# Tuning a nanobody against a YjzC family protein

Our target is a YjzC family protein from Planctomycetia: MSTSTQVRIHTGQPCPASGIYRFDGYLDGTIYPSPLPGEREVALSRPNIAPPIRSANKGCFWLLVRPS

Our starting binder is a nanobody of 125 residues: QVQLQESGGGLVQAGGSLRLSCAASGHTSSIGAVGWFRQAPGKEREFVGAIIFSIDFTSYADSVKDRFTISRDNAKNTVYLEMNNLKPEDTAVYYCAAGLPDSIYKLYRGRADYWGQGTQVTVSS

Backbone model:
Amino acid sequence: MSTSTQVRIHTGQPCPASGIYRFDGYLDGTIYPSPLPGEREVALSRPNIAPPIRSANKGCFWLLVRPS
Amino acid sequence: QVQLQESGGGLVQAGGSLRLSCAASGHTSSIGAVGWFRQAPGKEREFVGAIIFSIDFTSYADSVKDRFTISRDNAKNTVYLEMNNLKPEDTAVYYCAAGLPDSIYKLYRGRADYWGQGTQVTVSS
């Protein structure tokens, strides 16, 4: 498998590629509080704006794990 | 390119309220988020809160989250920090800072593309 470029965006950015994104830590550099199970992944369609983790009321990074 | 100016600071009694303003001028359409920071004498500058413009999402440091509110008035190119139930520990110089859309995360790490000059808030006991 390729280990080169991964698509990583943050809350407030337009999604550059459609697919399933996984929570990759908060913007402040922490991982707490843990997102709810249903919040750990999000489906985004280009160019939808990446959301925050609502249960934590914090912005976060999103890593593309399953392109579509 | 972007200039930021804070106003509204001053002296207030504990339990009181203040509203700070951060007026932006210049190429303001390039701003993706505004953050508020504060620095007390002898301490590091700390994050207070921020607003991400694309989704109007606000977030706050734990120490202030139930007492401070960030809002904006797009017509005036101004972001506000409403501070309620102020404590002596809130005494600091308050700064606003702006981030570009692709680097908004920097605000949460204490970095920004543009900074204001600061406004003093002093809370007496």

We number residues sequentially along each chain, without an antibody numbering scheme. The site is mostly loops, along with the target's strand residues His10 and Phe61. In the binder's CDR2 loop, Ser54 hydrogen-bonds to the backbone of target Gly12, Ile55 rests against target Ile49, and Phe57 lies across target Pro52, Asn57 and Lys58. In CDR3, Ile104 and Tyr105 meet target His10, and Tyr105 also reaches target Phe61. Binder Tyr108 covers target Leu27 and Asp28, while binder Arg109 hydrogen-bonds to that leucine's backbone.

Every structure and binding effect here is computed with a model, and none is measured. We compare each variant with the working design, the best one so far.

## Ser59Glu

In the presence of Ser59Glu, predicted binding appears enhanced. This CDR2 serine only grazes target Asn57, whereas the longer glutamate lies against target Lys58 and hydrogen-bonds to the backbone of target Gly59. It also brings its negative charge near target Asp28, but the new contacts seem to outweigh the repulsion. We carry Glu59 forward.

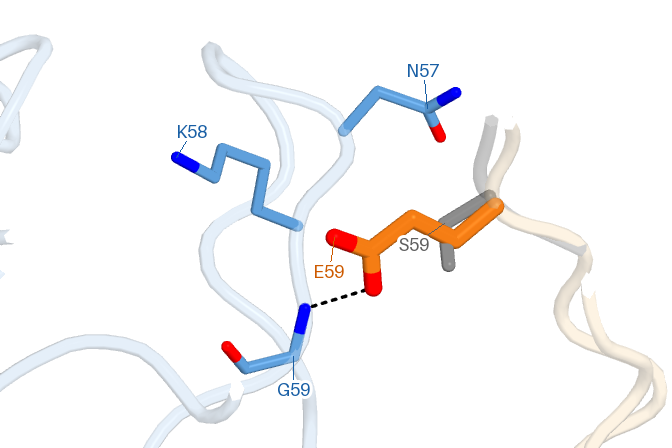
Ser59Glu beside target Asn57, Lys58 and Gly59, with the old side chain in gray, the new one in orange and target residues in blue. Each close-up shows one of several predicted models, with close polar atoms joined by dashes; the text counts only contacts that most of the models share.

## Ser54Arg

For Ser54Arg, the computed effect on binding is strongly unfavorable. The serine's hydrogen bond to target Gly12 is lost, and the arginine settles against target Asp28 instead. Opposite charges sound attractive, but that pairing apparently cannot replace a small side chain's close fit to the backbone. We keep Ser54.

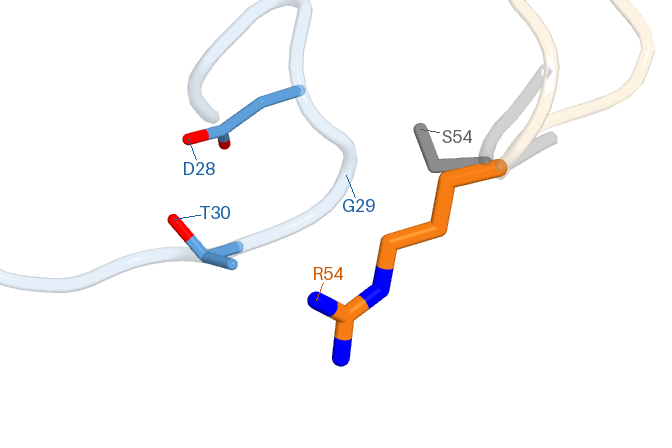
Ser54Arg near target Asp28, Gly29 and Thr30, with the old binder laid onto the new pose.

## Ala33Tyr/Glu59Asn

With Ala33Tyr/Glu59Asn, the complex is predicted to form far less readily. Binder Ala33, in CDR1, has no lasting contact with the target, while Glu59 engages target Lys58 and Gly59. The variant cannot be placed reliably, so we have no new contacts to read and cannot divide the loss between the substitutions. Neither is kept.

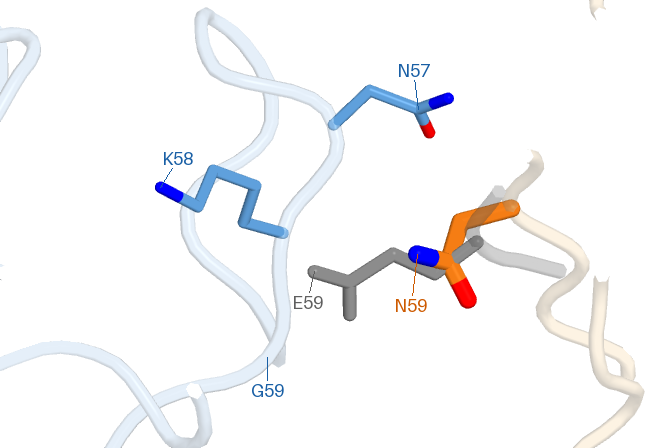
The Glu59Asn substitution of this pair, with target Asn57, Lys58 and Gly59.

## Glu59Asn

Glu59Asn alone is expected to weaken binding. Asparagine removes the charge near target Asp28, but it gives up target Lys58 and Gly59 and merely brushes Asn57, probably because it is too short. A new contact between binder Tyr105 and target Leu27 does not compensate, so Glu59 stays. The loss is smaller than with Ala33Tyr alongside, suggesting that the tyrosine adds a cost in that pair.

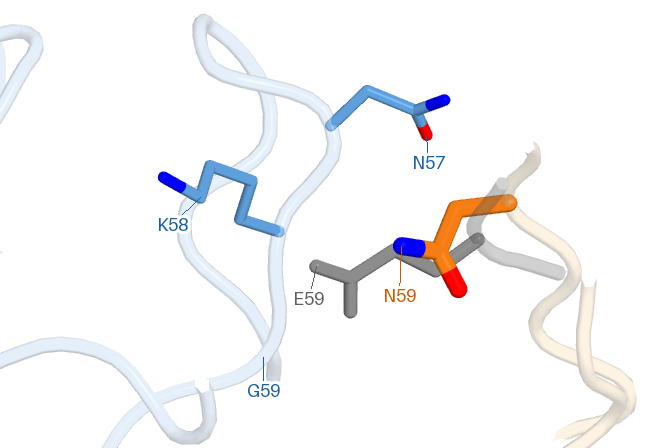
Glu59Asn beside target Asn57, Lys58 and Gly59.

## Tyr108Ile

Introducing Tyr108Ile into CDR3 leaves the predicted affinity about the same. In the working design, the tyrosine leans on target Leu27. Isoleucine touches both Leu27 and Asp28, while binder Tyr105 gains target Leu27 and binder Arg109 gains target Asp28. A ring seems dispensable here, yet the extra contacts bring no clear benefit, and the working design stands.

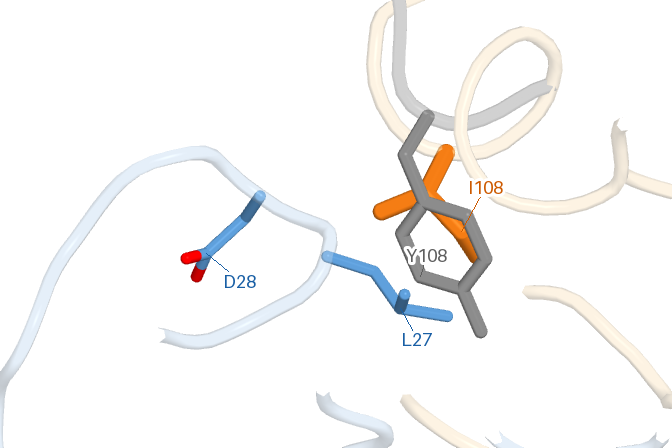
Tyr108Ile with target Leu27 and Asp28.

## Ile55Met

Relative to the working design, Ile55Met is modelled as roughly neutral for binding. Methionine preserves the contact with target Ile49 and extends to target Pro52. This nonpolar patch appears to accept a flexible hydrophobic chain about as well as a branched one. We stay with Ile55.

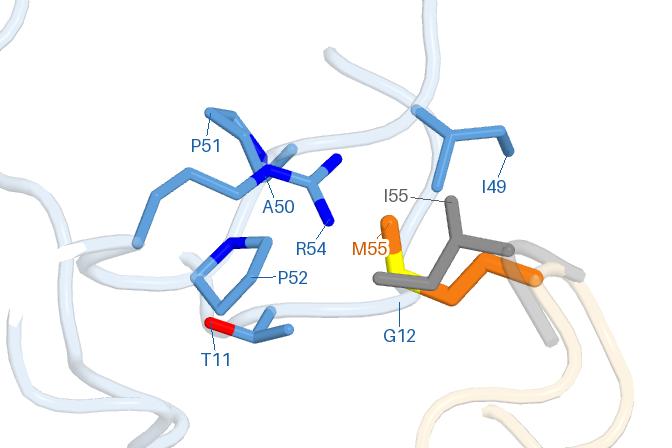
Ile55Met among target residues including Ile49, Ala50, Pro51 and Pro52.

## Glu59Asn/Leu107Pro

With Glu59Asn/Leu107Pro present, modelled binding appears greatly diminished, and no dependable arrangement of the complex emerges. We know that Asn59 alone gives up target Lys58 and Gly59. Binder Leu107 has no persistent target contact, so proline may add harm indirectly by restricting the CDR3 backbone, though no contacts confirm this. We drop both substitutions.

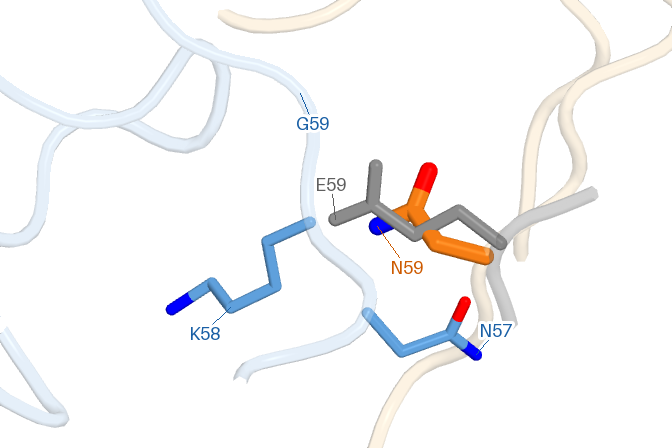
Glu59Asn from this pair, shown with target Asn57, Lys58 and Gly59.

## Phe57Ser

The predicted effect of Phe57Ser on binding is severely unfavorable. The phenyl ring spans target Pro52, Asn57 and Lys58, and with serine the binder finds no convincing position. A small polar group presumably cannot replace the broad surface that the ring offers to a proline and a lysine's carbon chain. Phe57 remains.

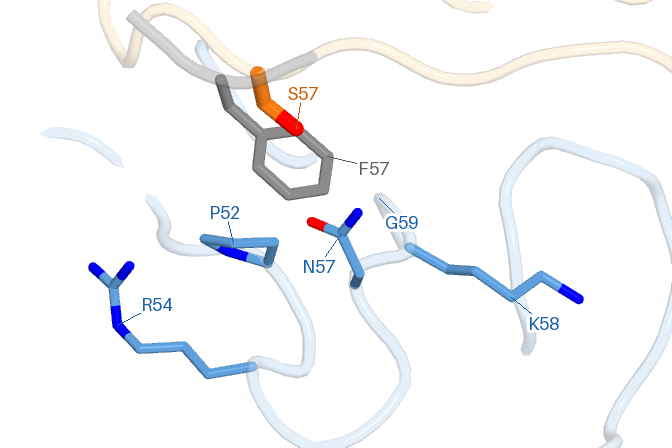
Phe57Ser with target Pro52, Arg54, Asn57, Lys58 and Gly59.

## Tyr108Phe

With Tyr108Phe, the complex is predicted to form more readily. Both rings sit against target Leu27, so the contacts do not explain the gain. The only chemical difference is the hydroxyl, and a less polar ring may be easier to bury beside leucine. Phe108 joins Glu59 in the working design.

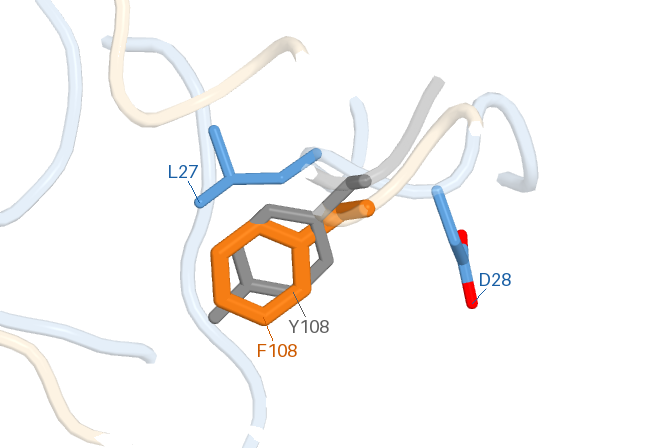
Tyr108Phe beside target Leu27 and Asp28.

## Pro101Gln/Ile104Met

Pro101Gln/Ile104Met, a pair in CDR3, is expected to improve binding. Binder Pro101 skims target His10, and glutamine makes similarly faint contact with target His10 and Gln13. At position 104, methionine keeps isoleucine's contact with target His10 and adds target Gly12. Over in CDR2, Phe57 now also reaches target Gly59.

An unbranched chain may fit well over the backbone that glycine leaves exposed, but removing proline could also let the loop adjust. We cannot credit either substitution alone, and we carry both forward.

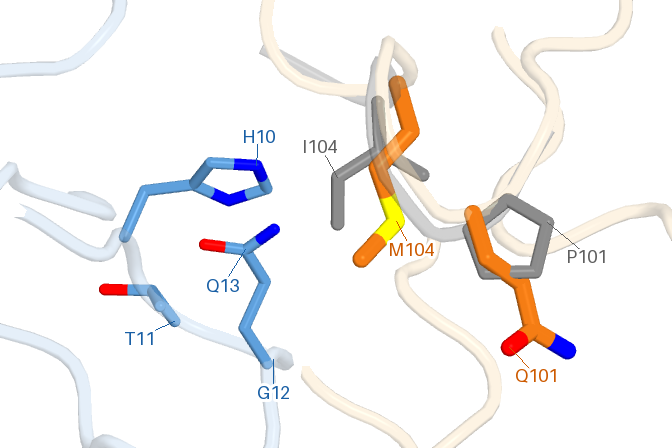
Pro101Gln/Ile104Met with target His10, Thr11, Gly12 and Gln13.

## Ser54His

Introducing Ser54His sharply decreases the predicted affinity. Histidine retains the hydrogen bond to target Gly12 and even adds contact with target Ile49, so the contacts alone do not account for the loss. Taken with arginine, it suggests that this position has little room for a larger side chain. We retain serine.

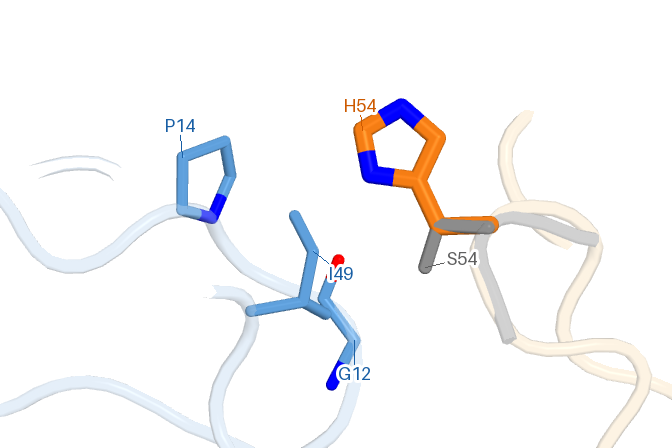
Ser54His near target Gly12, Pro14 and Ile49.

## Ile52Leu

Against the working design, Ile52Leu is predicted to be detrimental to binding. This CDR2 residue touches target Thr11 both before and after, which leaves the result unexplained by contacts. Since the side chains are isomers, the position of the branch may matter for the local fit. Ile52 stays.

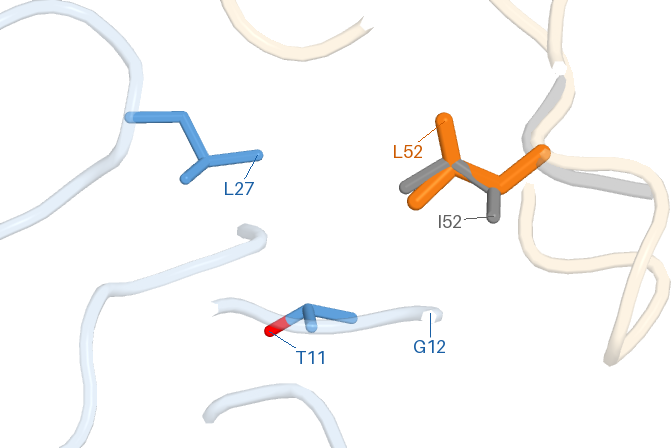
Ile52Leu with target Thr11, Gly12 and Leu27.

## Phe57Gln

In the presence of Phe57Gln, computed binding appears much diminished. Where the ring covers target Pro52, Asn57, Lys58 and Gly59, glutamine holds only Pro52. Binder Ile52 also loses target Thr11, and binder Glu59 is no longer near target Asp28, hinting that the ring helps seat its CDR2 neighbors. We set this variant aside.

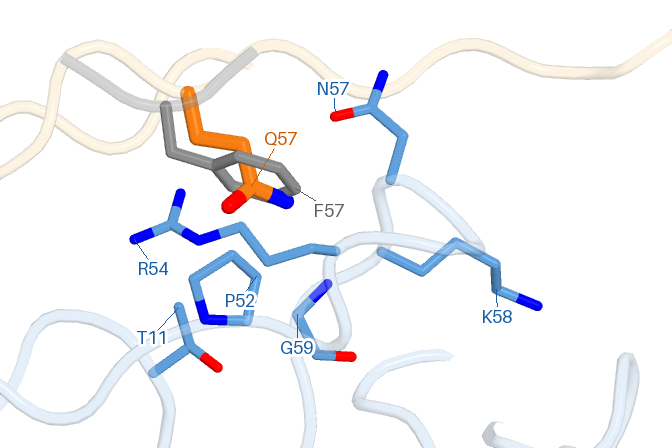
Phe57Gln among target residues including Thr11, Pro52, Asn57, Lys58 and Gly59.

## Ile55Tyr

For Ile55Tyr, the modelled effect on binding is highly unfavorable. Isoleucine meets only target Ile49, while tyrosine spreads over target Ile49, Ala50, Pro51 and Pro52. Touching more of the target is evidently no guarantee of a gain. Since methionine is tolerated, the rigid ring or its hydroxyl may be what fits this nonpolar patch poorly. We keep Ile55.

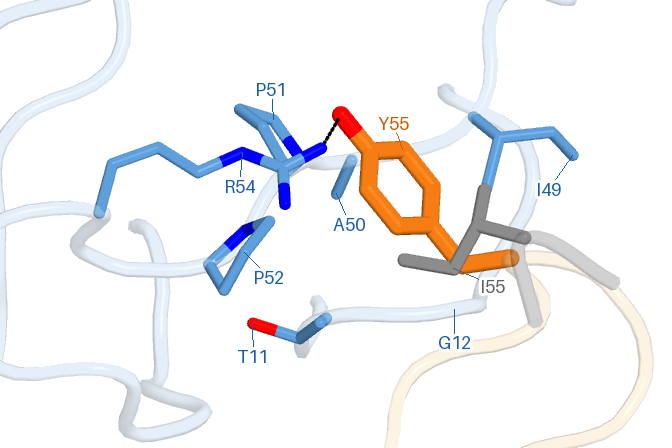
Ile55Tyr beside the target stretch from Ile49 to Pro52.

## Glu59Asp/Phe108Trp

With Glu59Asp/Phe108Trp, the modelled complex forms less readily. Aspartate keeps the charge but loses the hydrogen bond to target Gly59 and only grazes target Asn57 and Lys58. Tryptophan covers target Leu27 and Asp28, as Phe108 now does, but binder Arg109 loses its contact with Asp28. The shorter acid, the larger ring or both could be responsible, and we adopt neither.

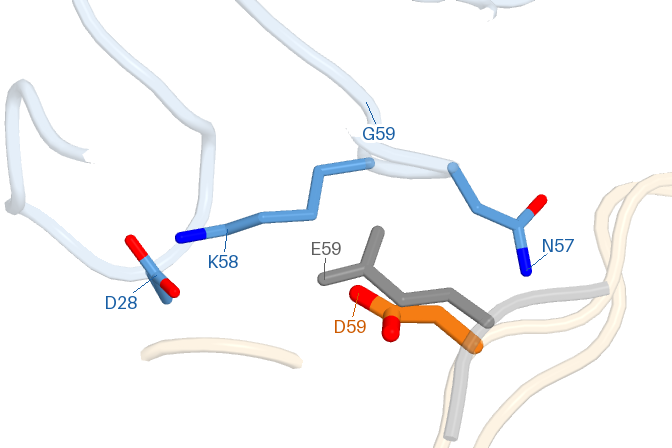
The Glu59Asp substitution of this pair, with target Asp28, Asn57, Lys58 and Gly59.

## Phe57Tyr

Phe57Tyr is expected to weaken binding. Tyrosine still lies against target Pro52, Lys58 and Gly59, and it trades the packing against target Asn57 for hydrogen bonds to the backbone of Asn57, Lys58 and Gly59. Those bonds may not repay the cost of taking the hydroxyl out of water, or they may shift the ring. Phenylalanine stays.

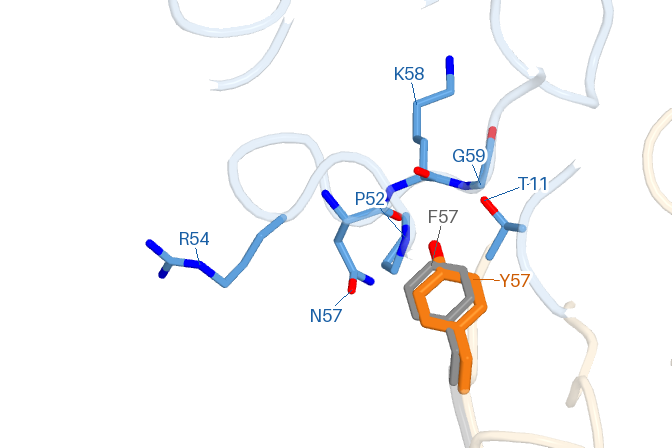
Phe57Tyr near target Pro52, Asn57, Lys58 and Gly59.

## Phe57Leu

Introducing Phe57Leu lowers the computed affinity. Leucine keeps target Pro52 and Asn57 but misses Lys58 and Gly59. The backbone of binder Thr58 gains a hydrogen bond to target Asn57, while binder Ile52 leaves target Thr11 and binder Glu59 moves away from target Asp28. Leucine costs less than serine or glutamine, suggesting that hydrophobicity does part of the job and the ring's breadth does more. We keep Phe57.

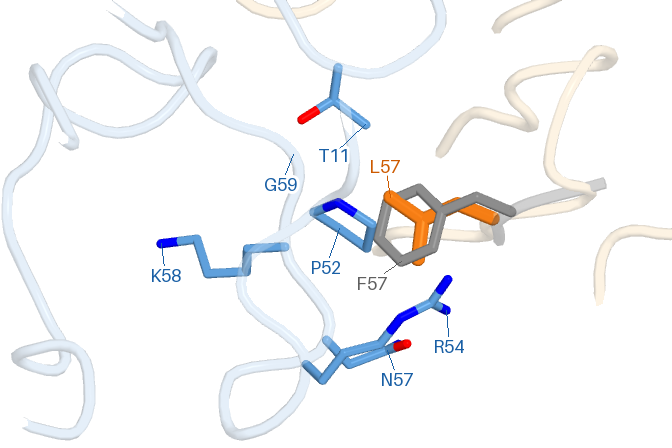
Phe57Leu with target Thr11, Pro52, Asn57, Lys58 and Gly59.

## Glu59Ser

Relative to the working design, Glu59Ser is predicted to harm binding. The restored serine hydrogen-bonds to the backbone of target Asn57, but glutamate's contacts with target Lys58 and Gly59 disappear, and binder Phe57 loses Gly59 too. A new hydrogen bond from binder Asp102 to target Gln13 does not make up the difference. Glutamate's reach still seems valuable, so it remains.

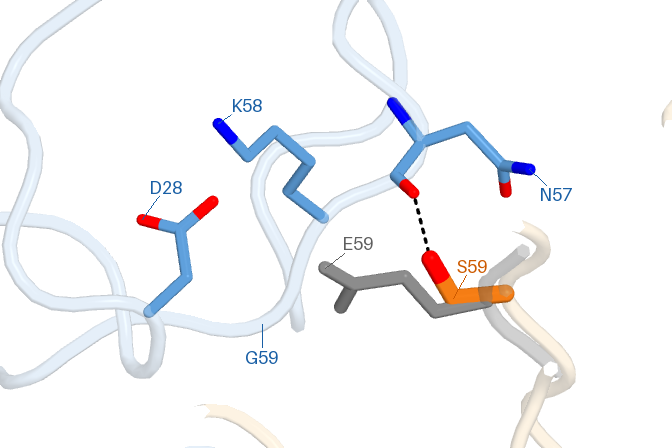
Glu59Ser beside target Asp28, Asn57, Lys58 and Gly59.

## Ser54Glu/Phe108Val

In the presence of Ser54Glu/Phe108Val, predicted binding appears greatly diminished. Position 54 exchanges its hydrogen bond to target Gly12 for contact with target Ile49, and valine fails to maintain the ring's contacts with target Leu27 and Asp28. Binder Met104 also loses target His10, and binder Arg109 releases both Leu27 and Asp28. One side chain may be too large and the other too small, but we cannot separate their effects. Neither is carried forward.

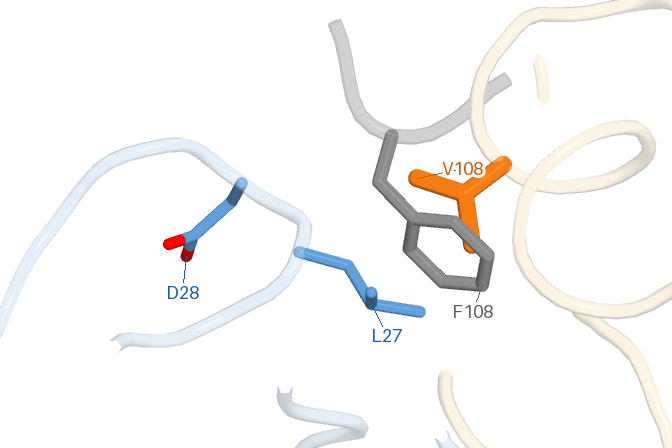
The Phe108Val substitution of this pair, with target Leu27 and Asp28.

## Ser59Glu/Pro101Gln/Ile104Met/Tyr108Phe

The best design overall carries Ser59Glu/Pro101Gln/Ile104Met/Tyr108Phe. It is predicted to bind far better than the starting nanobody, and its interface is modelled with confidence.

Here is its sequence: QVQLQESGGGLVQAGGSLRLSCAASGHTSSIGAVGWFRQAPGKEREFVGAIIFSIDFTEYADSVKDRFTISRDNAKNTVYLEMNNLKPEDTAVYYCAAGLQDSMYKLFRGRADYWGQGTQVTVSS

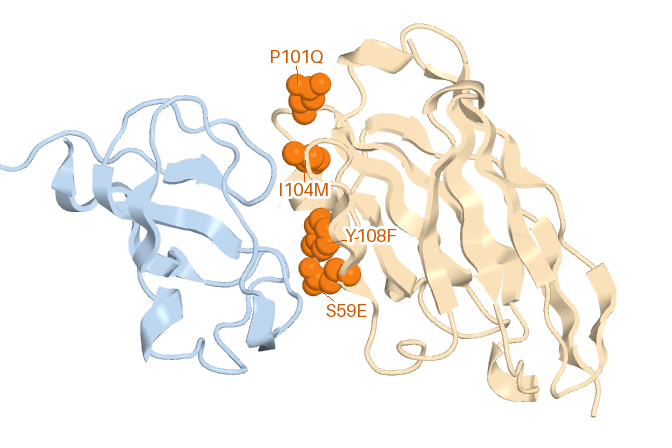
The whole final complex, with the target in pale blue, the binder in pale orange and the side chains that differ from the start as orange spheres.

So what does this target want from a binder? In CDR2, the predictions favor phenylalanine at 57, spread across target Pro52 and the loop from Asn57 to Gly59, and glutamate at 59, long enough to reach target Lys58 and the Gly59 backbone. They favor a small serine at 54 for the backbone of target Gly12, isoleucine at 52 against target Thr11, and isoleucine or methionine at 55 against target Ile49.

In CDR3, they favor a nonpolar side chain at 108 that reaches target Leu27, with phenylalanine the best of those tried, and Gln101 together with Met104 near target His10. Binder Tyr105, against target His10 and Phe61, and binder Arg109, at target Leu27 and Asp28, complete the interface, though no variant tests them directly.

The predictions argue against larger residues at 54, tyrosine at 55, leucine at 52, smaller or more polar residues at 57, and shorter ones at 59. On this surface, they reward a side chain's size and shape more reliably than added contacts or hydrogen bonds.